# Designing a minibinder against the sporulation initiation inhibitor protein Soj

The target is the sporulation initiation inhibitor protein Soj from Borreliaceae.

Target sequence: MKIISVINQKGGVGKTTSAINISYSMTLLNKKILLIDIDSQGNSTSGTNTSERITENSSYELINKKIKVKPLNHFKLDIIPSSIKLALLEKELINELSRENFLKNALTLYEKDKYDFIIIDCPPTLSILTINALIASNYLLIPIETEFFAFEGINQLIDTINTVKQINKTLEIAGVFINKYDIRNKTKEKYVSSLKKVFKEKLLNTKIRKNITISKSQEAKMPVYEYDKESNAAKDFLELSKEIINIIKE

Starting binder sequence: SPSDEERLNIMRGAIRRAGENADADMAIVDDNPDLSEEDKAKKKARILEAYNQAVEFYKLLYPYPR

Co-folded model of the target and the binder:
Amino acid sequence: MKIISVINQKGGVGKTTSAINISYSMTLLNKKILLIDIDSQGNSTSGTNTSERITENSSYELINKKIKVKPLNHFKLDIIPSSIKLALLEKELINELSRENFLKNALTLYEKDKYDFIIIDCPPTLSILTINALIASNYLLIPIETEFFAFEGINQLIDTINTVKQINKTLEIAGVFINKYDIRNKTKEKYVSSLKKVFKEKLLNTKIRKNITISKSQEAKMPVYEYDKESNAAKDFLELSKEIINIIKE
Amino acid sequence: SPSDEERLNIMRGAIRRAGENADADMAIVDDNPDLSEEDKAKKKARILEAYNQAVEFYKLLYPYPR
């Protein structure tokens, strides 16, 4: 069982849609997947139609060590939804001993053969929740939009990851991938080249093309594959998920 | 697992590097002839905010209370 956190450089990078659609595409590739939403905004929860089913089975209860959480099911995907109570966790955890290990310890309650991958949809901010995800994870996935790529901040992201690796020594970047890629805008190729110089082999080959189908699938509360399996978005996420699985299997 | 002393040293090193990165990024902004003074100010404000966020994050890596 491998734990993978989806983190972003900055807002607007489609982190949540990537977390849902990578997770779902992995189920299509015969992997047993648990998606955990730890973002208090609940975008993965909303996008998977689980928000009205939230009671005592959210990521708040999981992290706060109150109960073993039973996942909800949406199509082929098992999901632990977020809760607005996640906003309370900073106050509740800030003074706790081993505050960084709460999620890691909670995930030991699941049988190690239950899931092939646990995917964590992280909040867009660096917080105690983000620390818990990074300490619990084996791998990171980092969506990047070339429109928002700027050298100011990329070094902080890299240094943040390297700093956490000194505490979680098994943590690795599984991949950095380009999201909302506009194939019609060739001026973006210089940013792709710059990303390749920074991330080298960690920059994945598969790009997620800009596609209105992604936003429509989110509005319909479905994985993009279930919304339109013939779409470029469905094909891109399937190919991206194949690439990620092959990297992690090594 | 790192000791409390190792974690403190990790935190201090990370904060120092965050400061060095912010200084380097600000120098790049200042030296960019394509940016107006207003755009330079906006970019520097974002660099400073990113620095402050990184410092607060690195402080969370040190166990509390000590």

Every structure and binding outcome described here is a computed prediction, not a measurement.

## The binder's first helix and nearby Tyr58

What happens when the binder changes aspartate 25 to glutamate?

The replacement is predicted to be neutral, so the starting design remains the template, the best design so far, on which each variant is built. In the first helix, Asp25 rests against target Glu152, while the longer Glu25 hydrogen-bonds to the backbone of target Gly153, apparently an even trade.

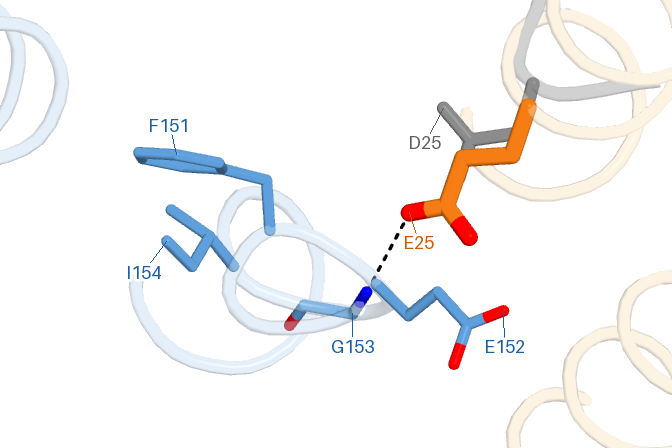
Aspartate 25 to glutamate, with the old side chain gray, the new one orange, and target residues including Glu152 and Gly153 blue. The close-ups each come from a single predicted structure, whose polar contacts are dashed; the description keeps to bonds found in a majority of the models.

How does a variant with alanine 18 to glutamine and tyrosine 58 to histidine fare?

Predicted binding is weaker, and the template stays. Binder Ala18 makes a backbone hydrogen bond to target Gln156, while Tyr58, on the binder's second helix, hydrogen-bonds to target Thr160 and lies against Thr163. The variant cannot be placed reliably on the target, so its contacts are unknown and either replacement could be responsible.

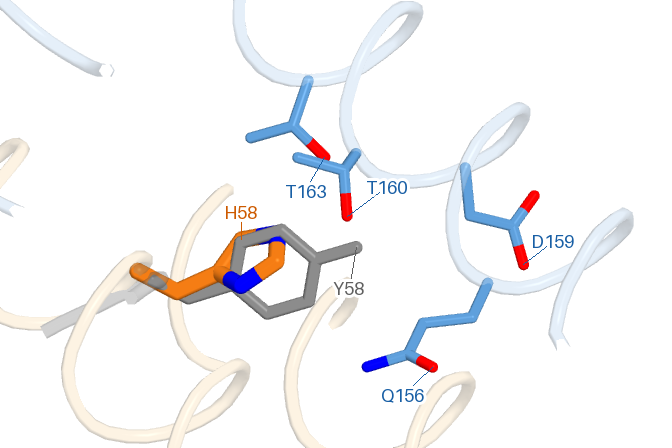
Tyrosine 58 to histidine, near target Thr160 and Thr163.

What about alanine 18 to tyrosine alone?

This is predicted to be strongly deleterious and is dropped. No dependable bound structure emerges, but the backbone bond from Ala18 to target Gln156 suggests a close approach with little room for an aromatic ring.

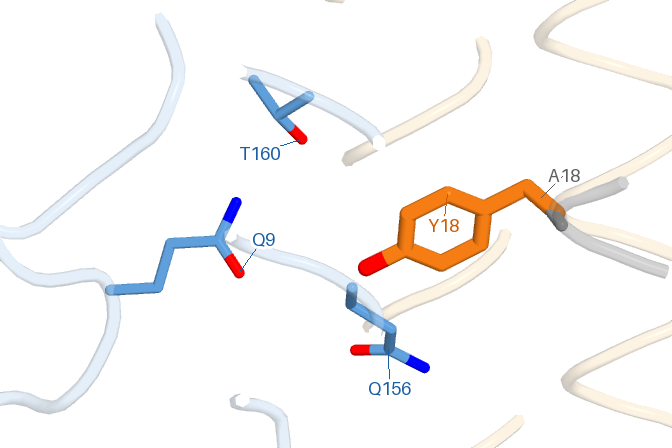
Alanine 18 to tyrosine, with target Gln9, Gln156 and Thr160.

## The binder's tail and the face toward target Asp159

What follows from changing tyrosine 64 to isoleucine in the binder's C-terminal loop?

Predicted affinity rises, and this variant becomes the template. Tyr64 only grazes target Leu97, whereas Ile64 settles against target Asn95 and Arg99, so a compact branched side chain seems to fit better. Elsewhere, binder Arg17 gains a salt bridge with target Asp159.

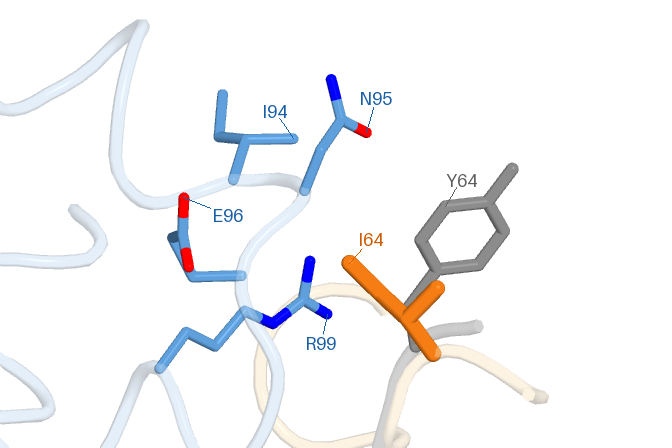
Tyrosine 64 to isoleucine, beside target Asn95, Glu96 and Arg99.

What is the effect of arginine 7 to phenylalanine together with asparagine 21 to serine?

The pair is predicted to impair binding and is not kept. Binder Phe7 still touches target Ile167 but cannot form arginine's salt bridge with Glu100. Binder Ser21 preserves the hydrogen bond to target Asp159 but loses contact with Asn155, and the salt bridge from binder Arg17 also disappears. The contributions of the two replacements cannot be separated.

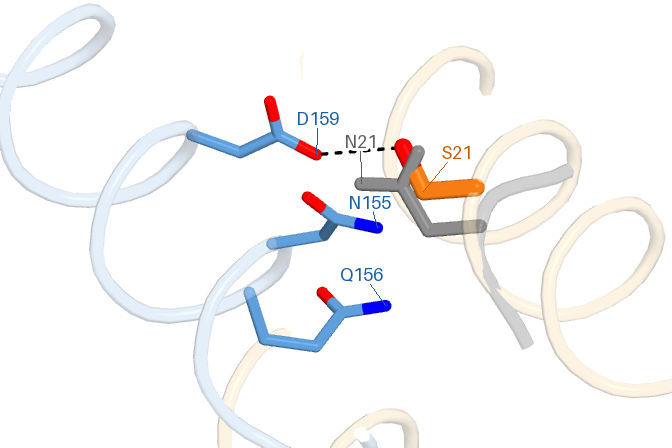
Asparagine 21 to serine, facing target Asn155, Gln156 and Asp159.

How does the design respond to asparagine 21 to aspartate plus tyrosine 58 to glutamate?

The modelled interaction gets much weaker, leaving the template in place. No reliable arrangement of the complex is found. Both new carboxylates could be repelled by target Asp159, and the binder gives up the ring that covers target Thr160 and Thr163, but these explanations are inferences.

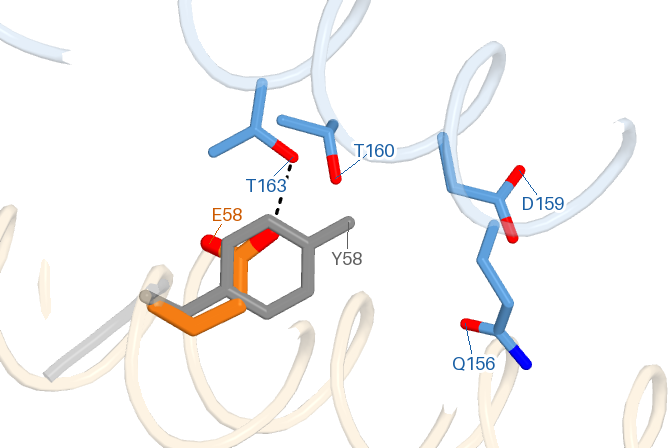
Tyrosine 58 to glutamate, near target Asp159, Thr160 and Thr163.

What comes of combining aspartate 25 to leucine with isoleucine 64 to arginine?

Predicted affinity falls, so neither is retained. Binder Asp25, which in this template hydrogen-bonds to target Asn155, gives way to a leucine leaning on target Glu152. Binder Arg64 hydrogen-bonds to target Asn95 but lacks isoleucine's snug contact with Asn95 and Arg99. A positive charge near target Arg99 may be unwelcome, though the loss at position 25 could matter as much.

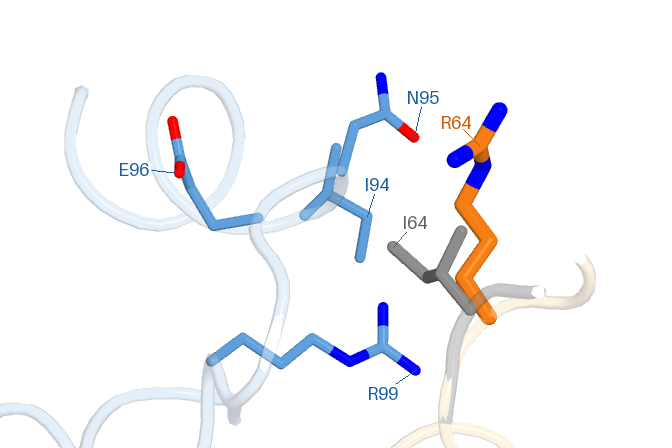
Isoleucine 64 to arginine, beside target Asn95 and Arg99.

What does asparagine 21 to isoleucine do?

It is predicted to improve binding greatly and joins the template. Binder Asn21 touches target Asn155 and hydrogen-bonds to Asp159; isoleucine gives up that bond and lies across Asn155, Gln156 and Asp159. Polar side chains have carbon stems too, and covering them may be worth more than one hydrogen bond. The binder's second helix also gains contacts, Asp39 with target Phe148 and Lys42 with target Phe149, although binder Arg7 loses its salt bridge.

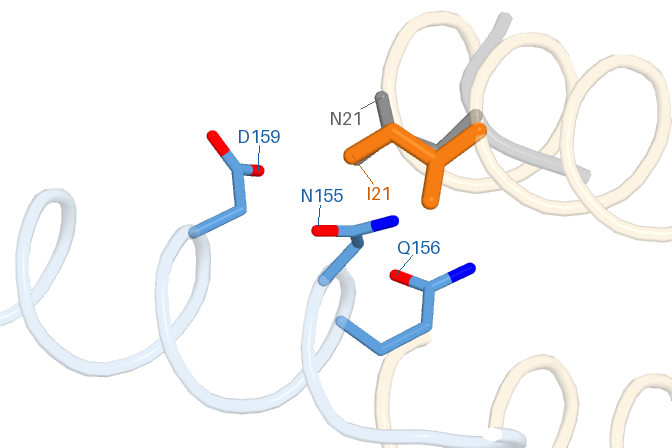
Asparagine 21 to isoleucine, with target Asn155, Gln156 and Asp159.

One helical turn away, how does arginine 17 to leucine fare?

The modelled interaction gets weaker, and Arg17 stays. Arginine forms a salt bridge with target Asp159 and a hydrogen bond to Thr163, while leucine merely touches Asp159. Binder Arg7 recovers its salt bridge, but that apparently does not repay the loss of two polar links.

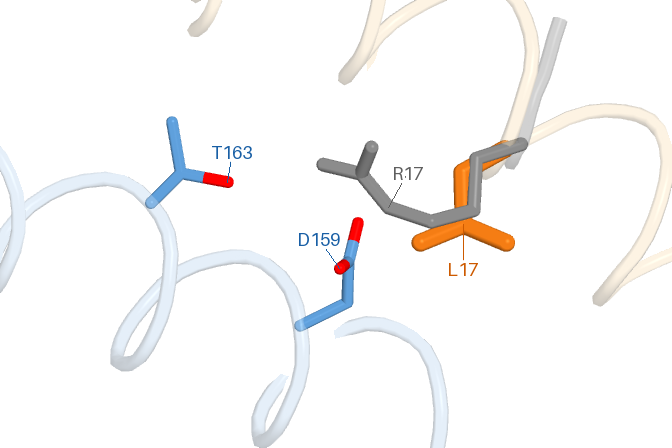
Arginine 17 to leucine, near target Asp159 and Thr163.

## Along the binder's second helix

What results from tyrosine 51 to arginine?

The replacement is predicted to be beneficial and is carried forward. Both side chains only brush target Gln156, so direct contacts do not explain the gain. Elsewhere, binder Arg7 and Ile10 regain their contacts with target Glu100 and Gln166 respectively, while binder Ile21 and Ala50 lose touch with Gln156.

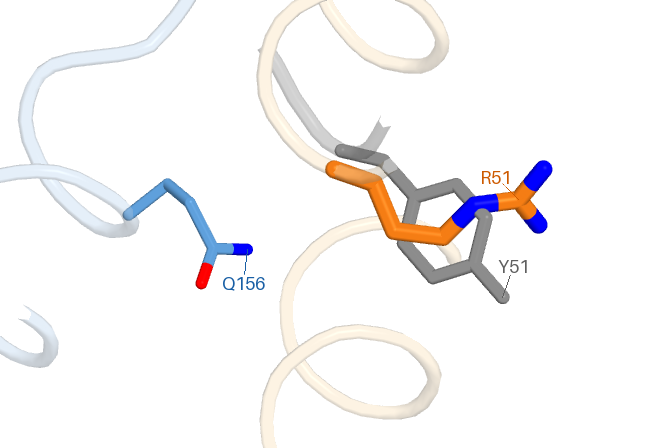
Tyrosine 51 to arginine, beside target Gln156.

What happens on reversing a charge, with lysine 42 to glutamate?

Predicted binding is about the same, and the template keeps Lys42. Lysine rests on target Phe149, whereas glutamate finds no lasting partner. Contacts with target Phe148 are also lost, but binder Arg46 gains a salt bridge with target Glu152, which may compensate.

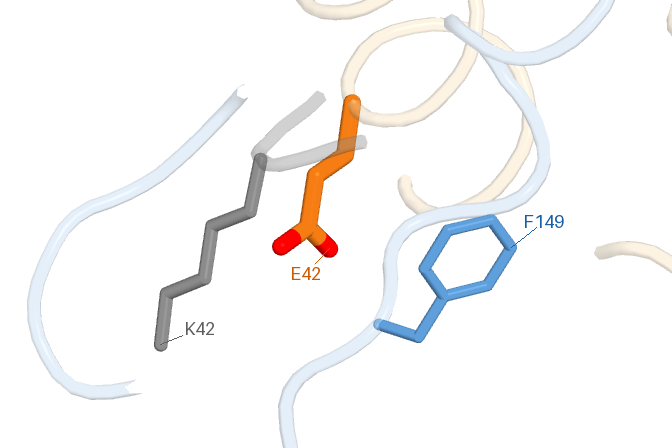
Lysine 42 to glutamate, near target Phe149.

How do arginine 51 to leucine and leucine 61 to arginine perform together?

Predicted affinity falls sharply, and the variant is set aside. Position 51 remains at the fringe of target Gln156. Binder Leu61 nestles against target Ile131 and Ile167, which Arg61 only skims. Putting a charge at this hydrophobic patch is a plausible cause, although that replacement is not tested alone.

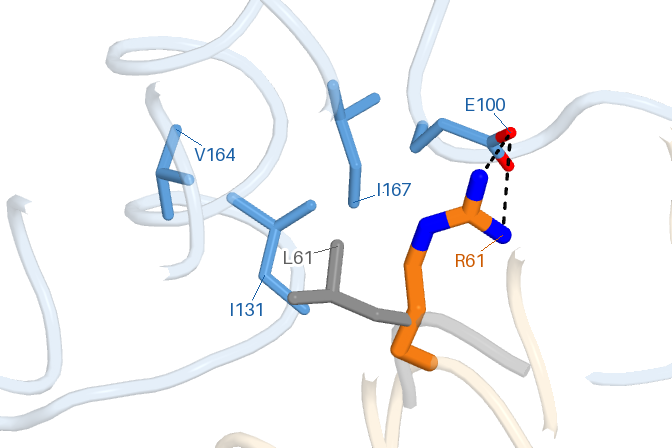
Leucine 61 to arginine, among target Glu100, Ile131, Val164 and Ile167.

What is the outcome of isoleucine 47 to histidine with tyrosine 62 to methionine?

Predicted binding is stronger, and both enter the template. Binder His47 lies against target Glu152 as isoleucine does, and Met62, in the binder's tail, keeps the backbone hydrogen bond to target Arg99. Target Gln156 regains contact with binder Ile21 and Ala50 while losing Ala54. These shifts offer no clear explanation, and neither replacement can take sole credit.

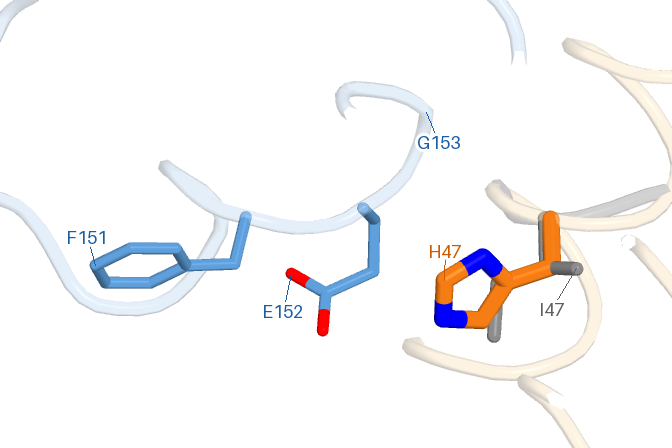
Isoleucine 47 to histidine, with target Phe151, Glu152 and Gly153.

Does changing leucine 60 to isoleucine matter?

The modelled interaction is essentially unchanged, so Leu60 remains. Isoleucine loses contact with target Ser127 but still touches Ile131 and keeps the backbone hydrogen bond to Arg99, suggesting that either isomer serves.

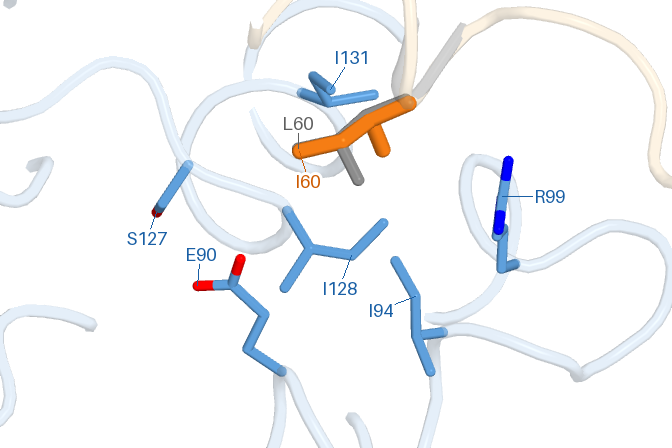
Leucine 60 to isoleucine, near target Arg99, Ser127 and Ile131.

What happens with alanine 18 to glutamine alongside lysine 43 to arginine?

The combination is predicted to impair binding severely and is rejected. Binder Gln18 touches target Gln156 and hydrogen-bonds to Asp159, but alanine's backbone bond to Gln156 is gone. Binder Arg43 retains the salt bridge with target Glu152, yet loses lysine's hydrogen bond to the Phe148 backbone and its contact with Phe149. Binder Leu35, Asp39 and Lys42 also let go of this target loop. Either larger side chain may disturb a close fit.

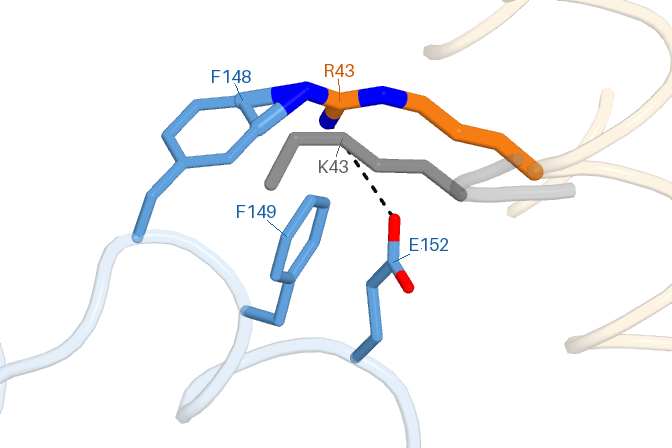
Lysine 43 to arginine, beside target Phe148, Phe149 and Glu152.

## The whole interface

The best design overall carries asparagine 21 to isoleucine, isoleucine 47 to histidine, tyrosine 51 to arginine, tyrosine 62 to methionine and tyrosine 64 to isoleucine. Its predicted binding is far stronger than that of the starting design, and its interface is modelled with confidence.

Final binder sequence: SPSDEERLNIMRGAIRRAGEIADADMAIVDDNPDLSEEDKAKKKARHLEARNQAVEFYKLLMPIPR

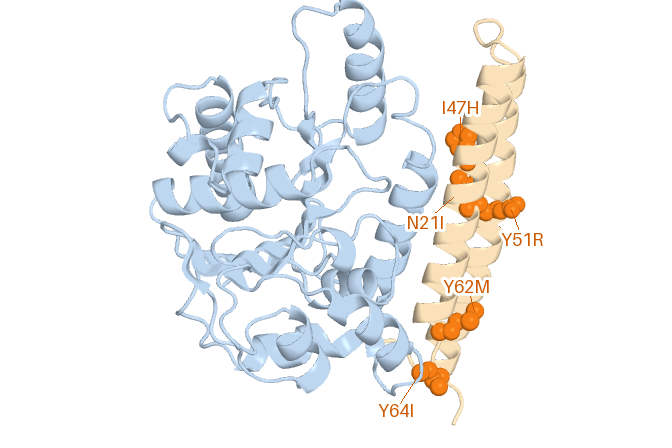
The final complex, with the target pale blue, the binder pale orange, and side chains that differ from the start as orange spheres.

The predictions favor hydrophobic side chains at binder positions 57, 60 and 61, covering the patch around target Ile131, with binder Tyr58 alongside on target Thr160. Facing the target helix from Asn155 to Thr163, they favor arginine at 17, a small alanine at 18 and, especially, isoleucine at 21. In the tail, isoleucine at 64 suits target Asn95 and Arg99.

The best model also pairs binder Arg7 with target Glu100, and binder Lys43 with target Glu152 and the Phe148 loop. Binder Arg51 and the combination of His47 and Met62 are favored for reasons the contacts leave unclear.

The predictions argue against bulk at position 18 and against trading Arg17 for leucine. More tentatively, because the evidence comes from paired replacements, they disfavor acidic residues at 21 and 58 and arginine at 43, 61 or 64.